How does a nanobody grip a surface where an exposed tryptophan and a proline lie among acidic and basic side chains? This site on an alphaproteobacterial acylphosphatase mixes nonpolar groups, which favor burial, with charges that need partners once water is displaced.

The target sequence: MKRVRAIIEGRVQGVWFRGWTVDEASKRGLDGWVRNRRDGSVEAVFAGDDGAVDEMLRACWQGPPAAQVSNVRAESVSEPVSAGFDQAPTA

The starting nanobody: QVQLQESGGGVVGPGGSLRLACAFSGRTSSIAYVAWFRQTPGEERDFVAAIRWRTGTPSYGDFVEGRFTITRDNAKNTVNLQMNFLKPEDTADYYCAAIAETGSALRIAYWGQGTQVTVSS

Folding the sequences together gives this model.
Amino acid sequence: MKRVRAIIEGRVQGVWFRGWTVDEASKRGLDGWVRNRRDGSVEAVFAGDDGAVDEMLRACWQGPPAAQVSNVRAESVSEPVSAGFDQAPTA
Amino acid sequence: QVQLQESGGGVVGPGGSLRLACAFSGRTSSIAYVAWFRQTPGEERDFVAAIRWRTGTPSYGDFVEGRFTITRDNAKNTVNLQMNFLKPEDTADYYCAAIAETGSALRIAYWGQGTQVTVSS
């Protein structure tokens, strides 16, 4: 079990990224959230099985079809997350 | 192979409504999602709404602000975008797209030709 915060950079807003993330993380049984950031990046927290988190991070490098991902940064975090995977308000 | 035909675009005053439709023909068994995008001249296409093909679960771009509703009509094999409270900023070419799974990835397999929505200023 692990929990990571990811910052996804590139052309990643306005391209269905958050909706795609909710669906893909939920399919993998991950808890957490995804949100847009005012600097143009997408931020997510993924919590769950180590392998499922790693697969999700790899998927973020591709993103939804309209996205152009230039970077994915991830770091371990300890903040609690609720069960389920949802969008969070823009920060 | 899937063919897409958009319809329902037109000219409307501010605060008005339009209903866009995306009609599908051919084999739809590989479609995972259908999405609407919009584009103004000189800009990239912006995400408007998506619907999961099997479940009808929708998602929306931030600028929609509850004004648009995406639905699937199984009987007519169409996806509709009901657009209410239209603003001049909503003026654009609207495209539907069929999104398919290729292995574990999603790709836009087909684009429609687009339908113009003009909200008079």

Residues are numbered sequentially along each chain, without an antibody scheme. All structures and binding effects here come from computation rather than experiment.

At the start, the binder's framework meets target Arg11, Gly14, Val15, Trp16, Arg18 and Ala66. Its three binding loops, the CDRs, reach Trp16 and Pro65 in target loops and Asp23 and Lys27 on a target helix.

## Positions 33 and 106

What follows from Tyr33→Asp + Leu106→Tyr? In CDR1, Tyr33 lies against target Trp16 and hydrogen-bonds to target Asp23, while Leu106 in CDR3 touches target Trp16 and Pro65. The variant is predicted to bind far more weakly, and no reliable complex emerges. An acid beside target Asp23 may be repelled, though either mutation could be responsible.

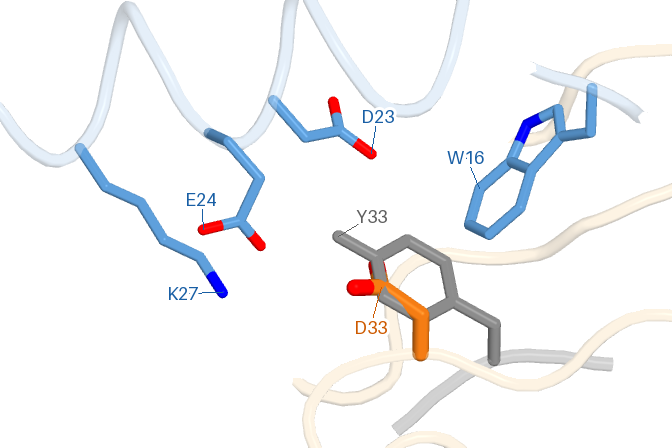
Tyr33→Asp, with the old side chain gray, the new one orange, and target Trp16, Asp23, Glu24 and Lys27 blue. In every panel, a dashed line is a polar contact in that particular model; some don't hold up in repeat predictions, and the text doesn't count them.

## Position 52

Arg52 in CDR2 forms a salt bridge with target Asp23 and sits near target Lys27. What does Arg52→Asn do? It is predicted to improve binding and becomes the current lead. Asn52 hydrogen-bonds to that aspartate, probably keeping a partner while escaping the lysine's repulsion.

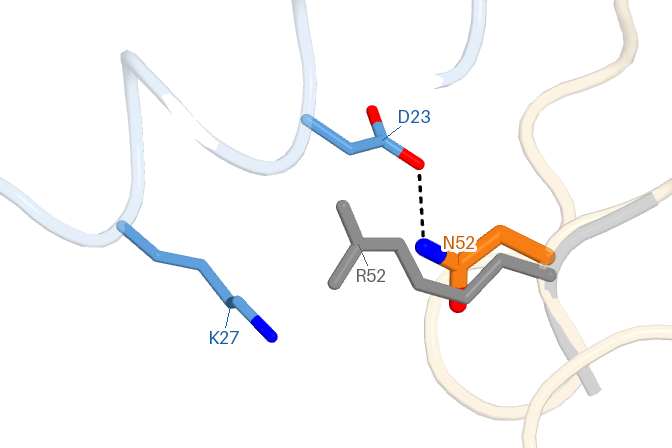
Arg52→Asn beside target Asp23 and Lys27.

## Position 54

Does Arg54→Glu matter, at a CDR2 position without lasting target contact? Predicted binding is about unchanged, and the mutation is left behind. Glu54 finds no partner either, and framework Glu44 loses its salt bridge to target Arg11.

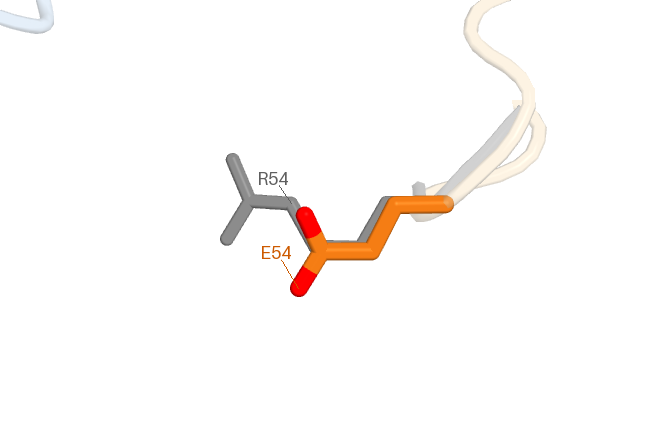
Arg54→Glu, with no target residue close enough to draw.

## Positions 102 and 106

What about Thr102→Ser + Leu106→Tyr in CDR3? Thr102 has no regular partner, whereas Leu106 meets target Trp16 and Pro65. The pair is predicted to impair binding severely. Ser102 stays free, and Tyr106 moves to target Trp20, hydrogen-bonding to target Glu24 and Lys27. These bonds may not repay the lost packing.

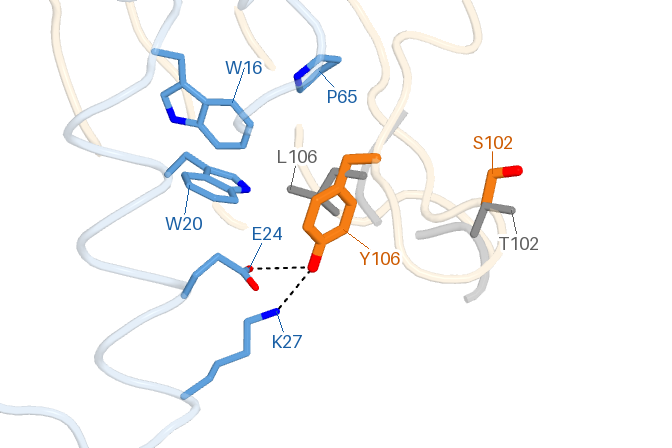
Thr102→Ser + Leu106→Tyr with target Trp16, Trp20, Glu24, Lys27 and Pro65.

## Positions 50 and 106

Ala50 in CDR2, like Leu106, rests against target Trp16. How does Ala50→Thr + Leu106→Tyr fare? It is predicted to bind more weakly. Thr50 hydrogen-bonds to target Trp16, and Tyr106 to target Glu24 and Lys27, but binder Asn52 and Ser59 lose their bonds to target Asp23 and Trp16, respectively. New contacts apparently displace useful ones.

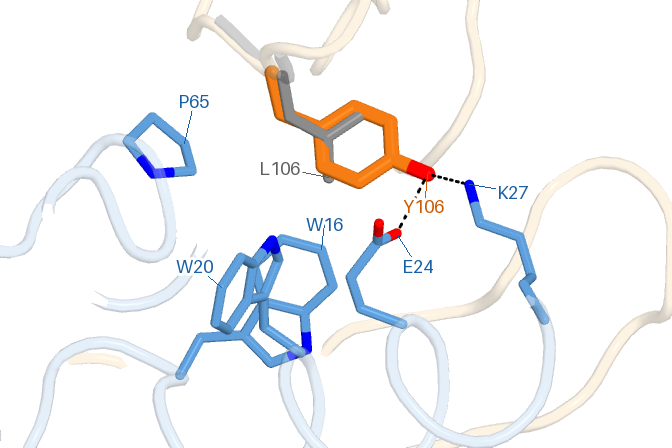
Leu106→Tyr among target Trp16, Trp20, Glu24, Lys27 and Pro65.

## Positions 101 and 106

In CDR3, Glu101 pairs with target Lys27, and Leu106 covers target Trp16 and Pro65. What comes of Glu101→Lys + Leu106→Phe? Predicted binding holds level, so the current lead stays. Lys101 nears positive target Arg28, and framework Arg45 loses its backbone bond to target Arg11. Perhaps in compensation, Phe106 meets target Trp20 and Glu24, and binder Tyr33 hydrogen-bonds to that glutamate.

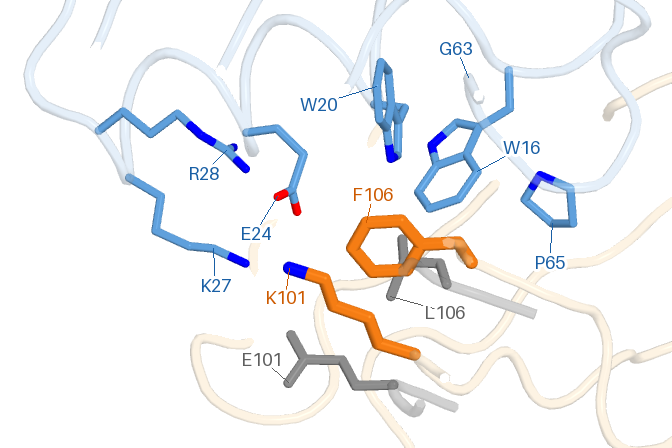
Glu101→Lys + Leu106→Phe with target residues including Trp20, Glu24, Lys27 and Arg28.

## Positions 57 and 107

Thr57 in CDR2 has no stable contact, and Arg107 in CDR3 only grazes target Pro65. What does Thr57→Ser + Arg107→Pro bring? The variant is predicted to bind more tightly, and both mutations join the current lead. Ser57 remains free, while the Pro107 backbone hydrogen-bonds to target Gln62.

Binder Tyr33 switches its hydrogen bond from target Asp23 to Glu24, and framework Phe37 gains target Val15. Binder Leu106 leaves target Trp16, and binder Glu44 loses its salt bridge. Proline may stiffen the loop in a useful shape, but neither mutation is tested alone.

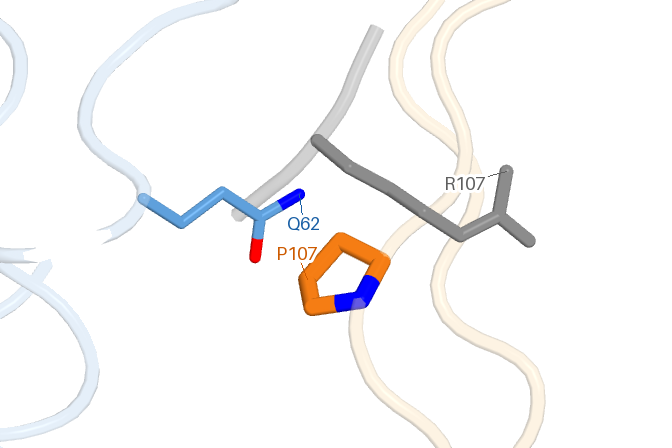
Arg107→Pro near target Gln62, with the old binder laid onto the new pose.

## Position 106

Leu106 now just brushes target Gln62, so what does Leu106→Ser change? Binding is predicted to stay much the same, and leucine is kept. Serine makes the same glancing contact, suggesting that this side chain now contributes little.

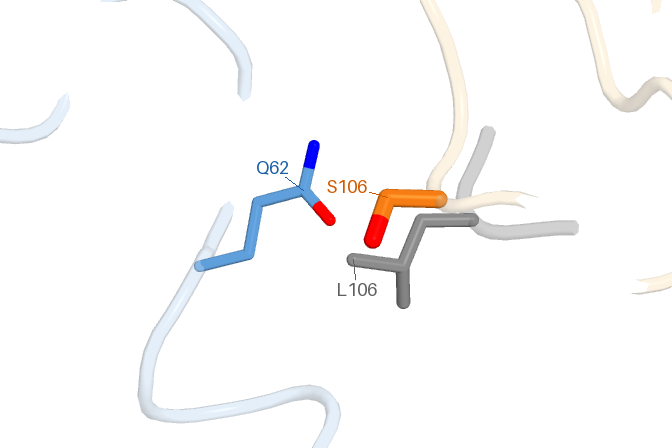
Leu106→Ser beside target Gln62.

## Positions 52 and 59

In CDR2, Asn52 and Ser59 hydrogen-bond to target Asp23 and Trp16, respectively. How does Asn52→Leu + Ser59→Ala compare? It is predicted to impair binding greatly, leaving no trustworthy model of the complex. Neither new side chain can hydrogen-bond, which probably leaves polar target groups unsatisfied.

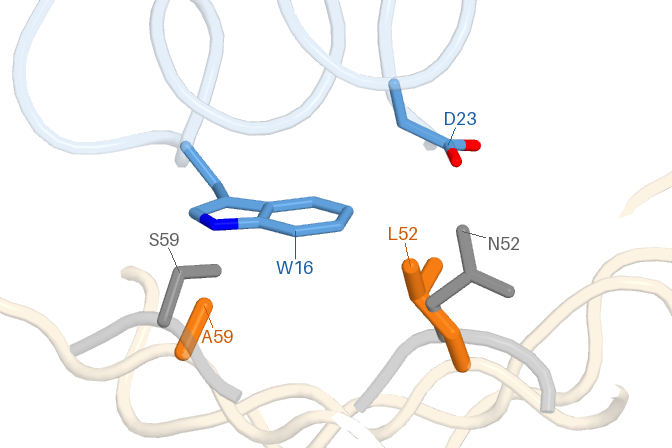
Asn52→Leu + Ser59→Ala with target Trp16 and Asp23.

## Position 35

Ala35 in CDR1 touches target Trp16. What is the effect of Ala35→Val? The variant is predicted to bind more weakly. Valine still touches the ring, but its branched side chain may crowd it.

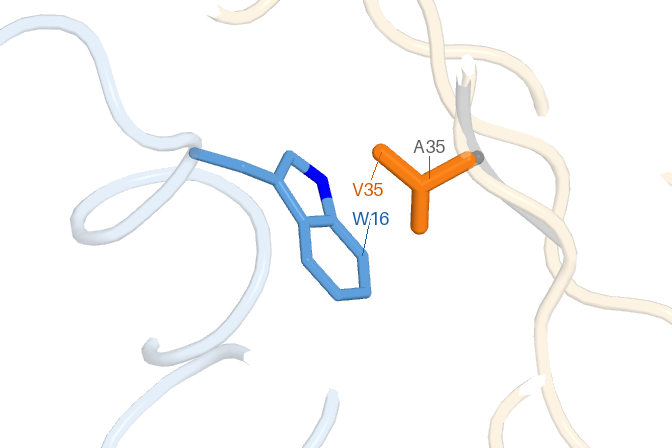
Ala35→Val against target Trp16.

## Positions 52 and 59 again

What if Asn52→Ser + Ser59→Tyr replaces the hydrogen-bonding partners of target Asp23 and Trp16? This is predicted to impair binding. Both new residues bond to target Asp23, as does binder Arg54, and Tyr59 lies against target Trp16 and Gly19. Yet the tryptophan loses its bond from position 59 and its contact with binder Ile99, which may outweigh the gains.

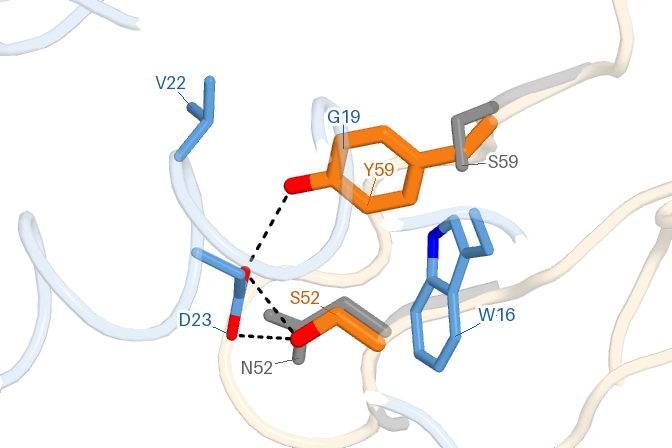
Asn52→Ser + Ser59→Tyr with target Trp16, Gly19, Val22 and Asp23.

## Positions 50 and 54

Ala50 adjoins target Trp16, and Arg54 now lies near target Lys27. Where does Ala50→Leu + Arg54→Asp take the design? It is predicted to bind much more weakly. Leu50 retains the ring contact and Asp54 has no partner, while binder Tyr33 switches back from target Glu24 to Asp23 and binder Phe37 leaves target Val15. Leucine's bulk plausibly pushes the interface out of register.

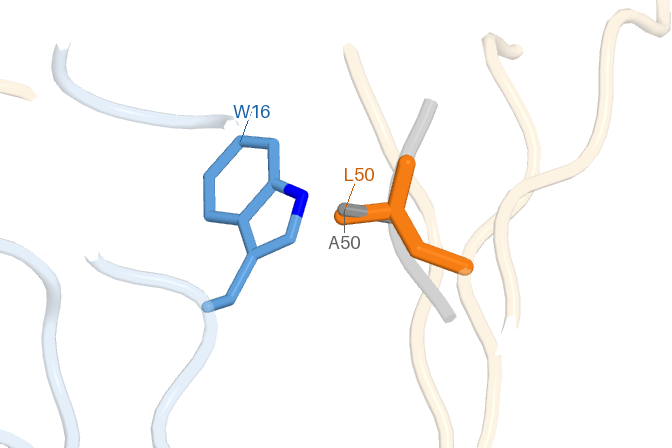
Ala50→Leu against target Trp16.

## Positions 33 and 54

Tyr33 spans target Trp16, Asp23 and Glu24, while Arg54 neighbors target Lys27. What results from Tyr33→Pro + Arg54→Lys? The pair is predicted to impair binding sharply, with no dependable pose. Since lysine preserves the charge, losing tyrosine's ring and hydroxyl is the likelier cause.

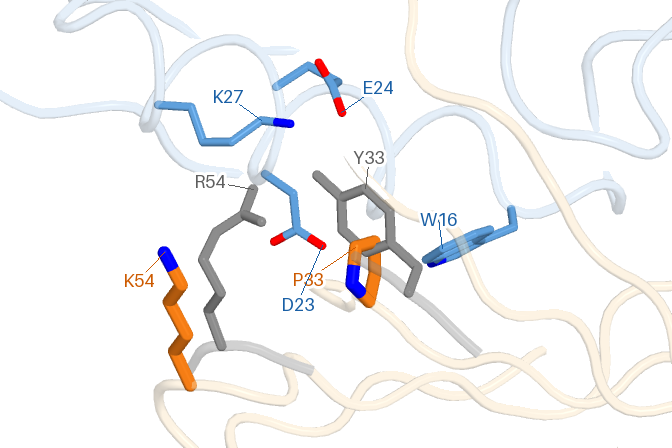
Tyr33→Pro + Arg54→Lys with target Trp16, Asp23, Glu24 and Lys27.

## Position 35 again

And Ala35→Gly, which removes the methyl group beside target Trp16? This variant is predicted to bind far more weakly and cannot be placed reliably. Glycine may leave a cavity or loosen the backbone. Taken with valine, it suggests a space sized for alanine.

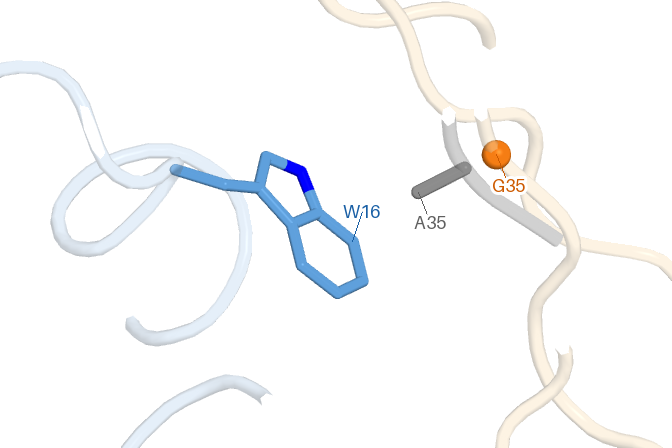
Ala35→Gly beside target Trp16.

## Positions 52 and 107

Asn52 bonds to target Asp23, and the Pro107 backbone to target Gln62. What happens with Asn52→Arg + Pro107→His? Together they are predicted to impair binding markedly. The binder shifts: Arg52 regains its salt bridge, His107 merely skims target Pro65, and Tyr33 loses target Glu24. This seems to undo the arrangement behind the earlier gains.

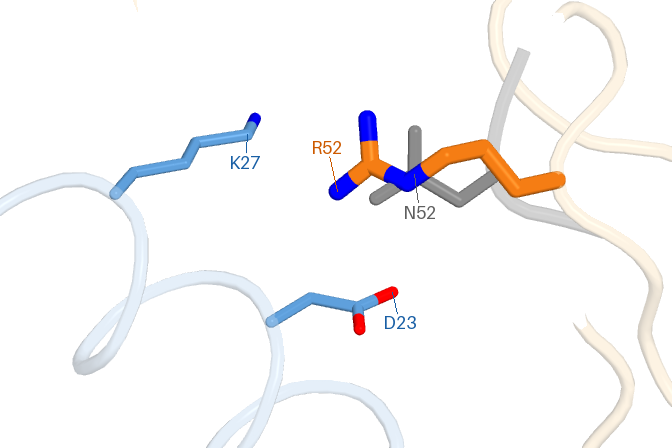
Asn52→Arg near target Asp23 and Lys27.

## Positions 33 and 109

Tyr33 covers target Trp16 and Asp23 and bonds to target Glu24, while Ala109 in CDR3 meets target Pro65. How about Tyr33→His + Ala109→Tyr? The variant is predicted to bind more weakly. Tyr109 spreads over target Gln62 through Pro65 and hydrogen-bonds to target Trp20 and Gly63. His33, however, misses the glutamate, a loss that may exceed those gains.

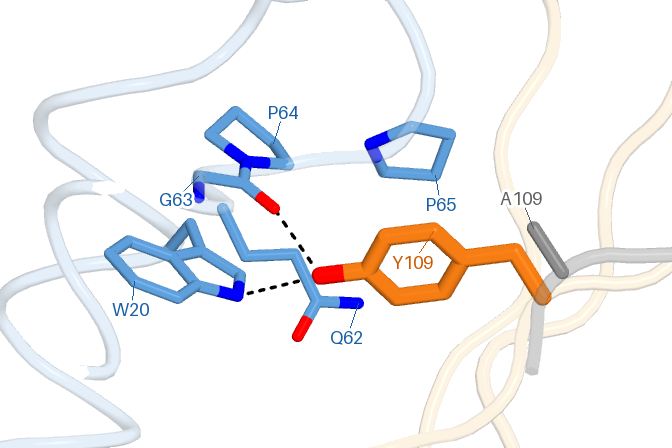
Ala109→Tyr with target Trp20, Gln62, Gly63, Pro64 and Pro65.

## Positions 101 and 106 again

Glu101 pairs with target Lys27 near target Glu24, and Leu106 grazes target Gln62. What does Glu101→Arg + Leu106→Phe yield? It is predicted to impair binding heavily, and no convincing complex forms. Charge reversal could contribute, but the similar lysine variant is neutral in an earlier lead, and the contacts do not explain the difference.

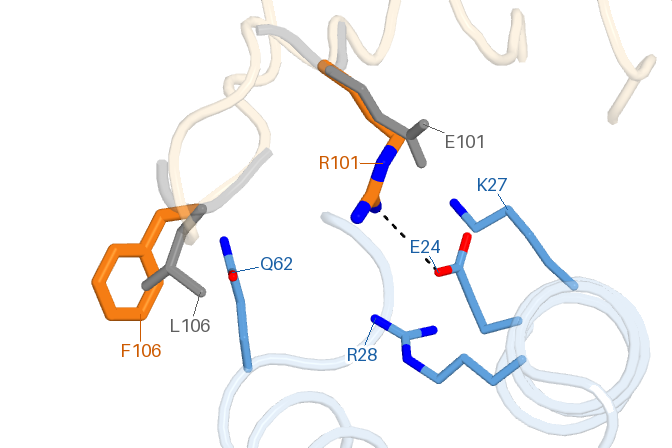
Glu101→Arg + Leu106→Phe with target Glu24, Lys27, Arg28 and Gln62.

## Positions 52 and 99

Asn52 bonds to target Asp23, and Ile99 in CDR3 bridges target Trp16 and Pro65. What of Asn52→Leu + Ile99→Phe? The design is predicted to bind much more weakly, its placement uncertain. Leucine cannot hydrogen-bond to the aspartate and phenylalanine may crowd the tryptophan, so either could be the cause.

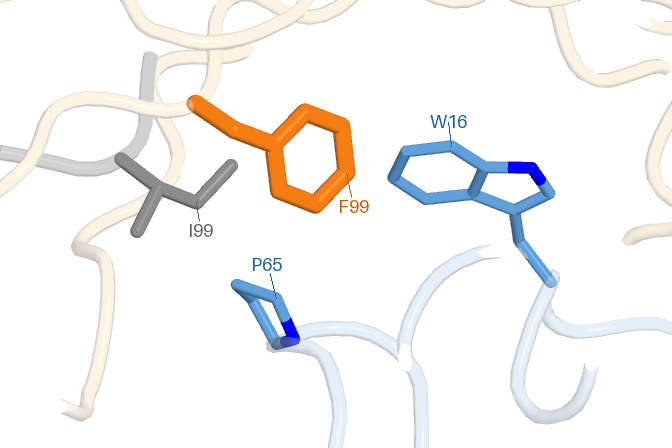
Ile99→Phe with target Trp16 and Pro65.

## Positions 53 and 54

In CDR2, Trp53 has no persistent contact, and Arg54 sits near the like charge of target Lys27. How does Trp53→Met + Arg54→Glu turn out? It is predicted to improve binding and becomes the current lead. Neither new residue holds a target contact. Relief of repulsion is plausible, and would fit the earlier neutral result, when Arg54 is not yet near the lysine, but Met53 may also contribute.

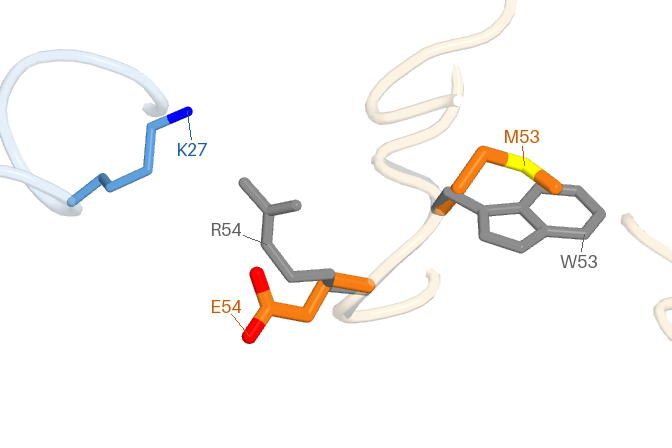
Trp53→Met + Arg54→Glu with target Lys27.

## What the target wants

The best design carries Arg52→Asn + Trp53→Met + Arg54→Glu + Thr57→Ser + Arg107→Pro and is predicted to bind far more tightly than the start.

Its sequence: QVQLQESGGGVVGPGGSLRLACAFSGRTSSIAYVAWFRQTPGEERDFVAAINMETGSPSYGDFVEGRFTITRDNAKNTVNLQMNFLKPEDTADYYCAAIAETGSALPIAYWGQGTQVTVSS

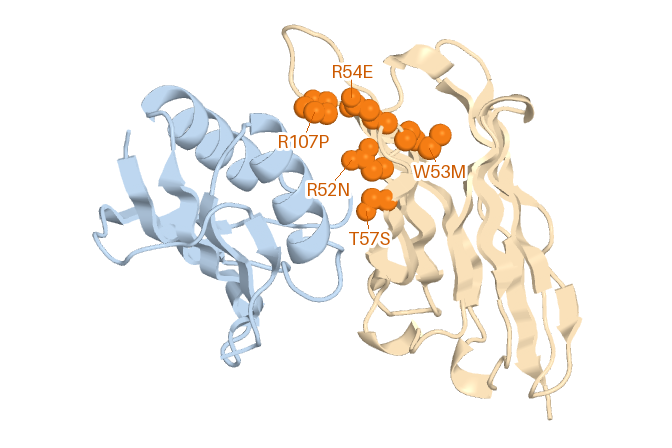
The final complex, with the target pale blue, the binder pale orange and the changed side chains as orange spheres.

The predictions favor a close fit around target Trp16, built from the binder's aromatic Tyr33, small Ala35 and Ala50, aliphatic Ile99 and hydrogen-bonding Ser59. Along the target helix, they favor neutral, polar Asn52 facing target Asp23 and Tyr33 reaching target Glu24, with Glu101 retained opposite target Lys27. Proline at binder position 107 appears to suit target Gln62, while position 106 tolerates serine.

The framework contacts persist but go untested: binder Phe37 and Phe47 cover the target loops, and binder Asp46 and Asp62 pair with target Arg11 and Arg18.

The predictions argue against resizing the alanines, placing positive CDR2 residues near target Lys27, and using leucine at 52 or tyrosine at 106, though much of that evidence comes from paired mutations. They favor preserving the fit around the tryptophan over adding contacts at its expense.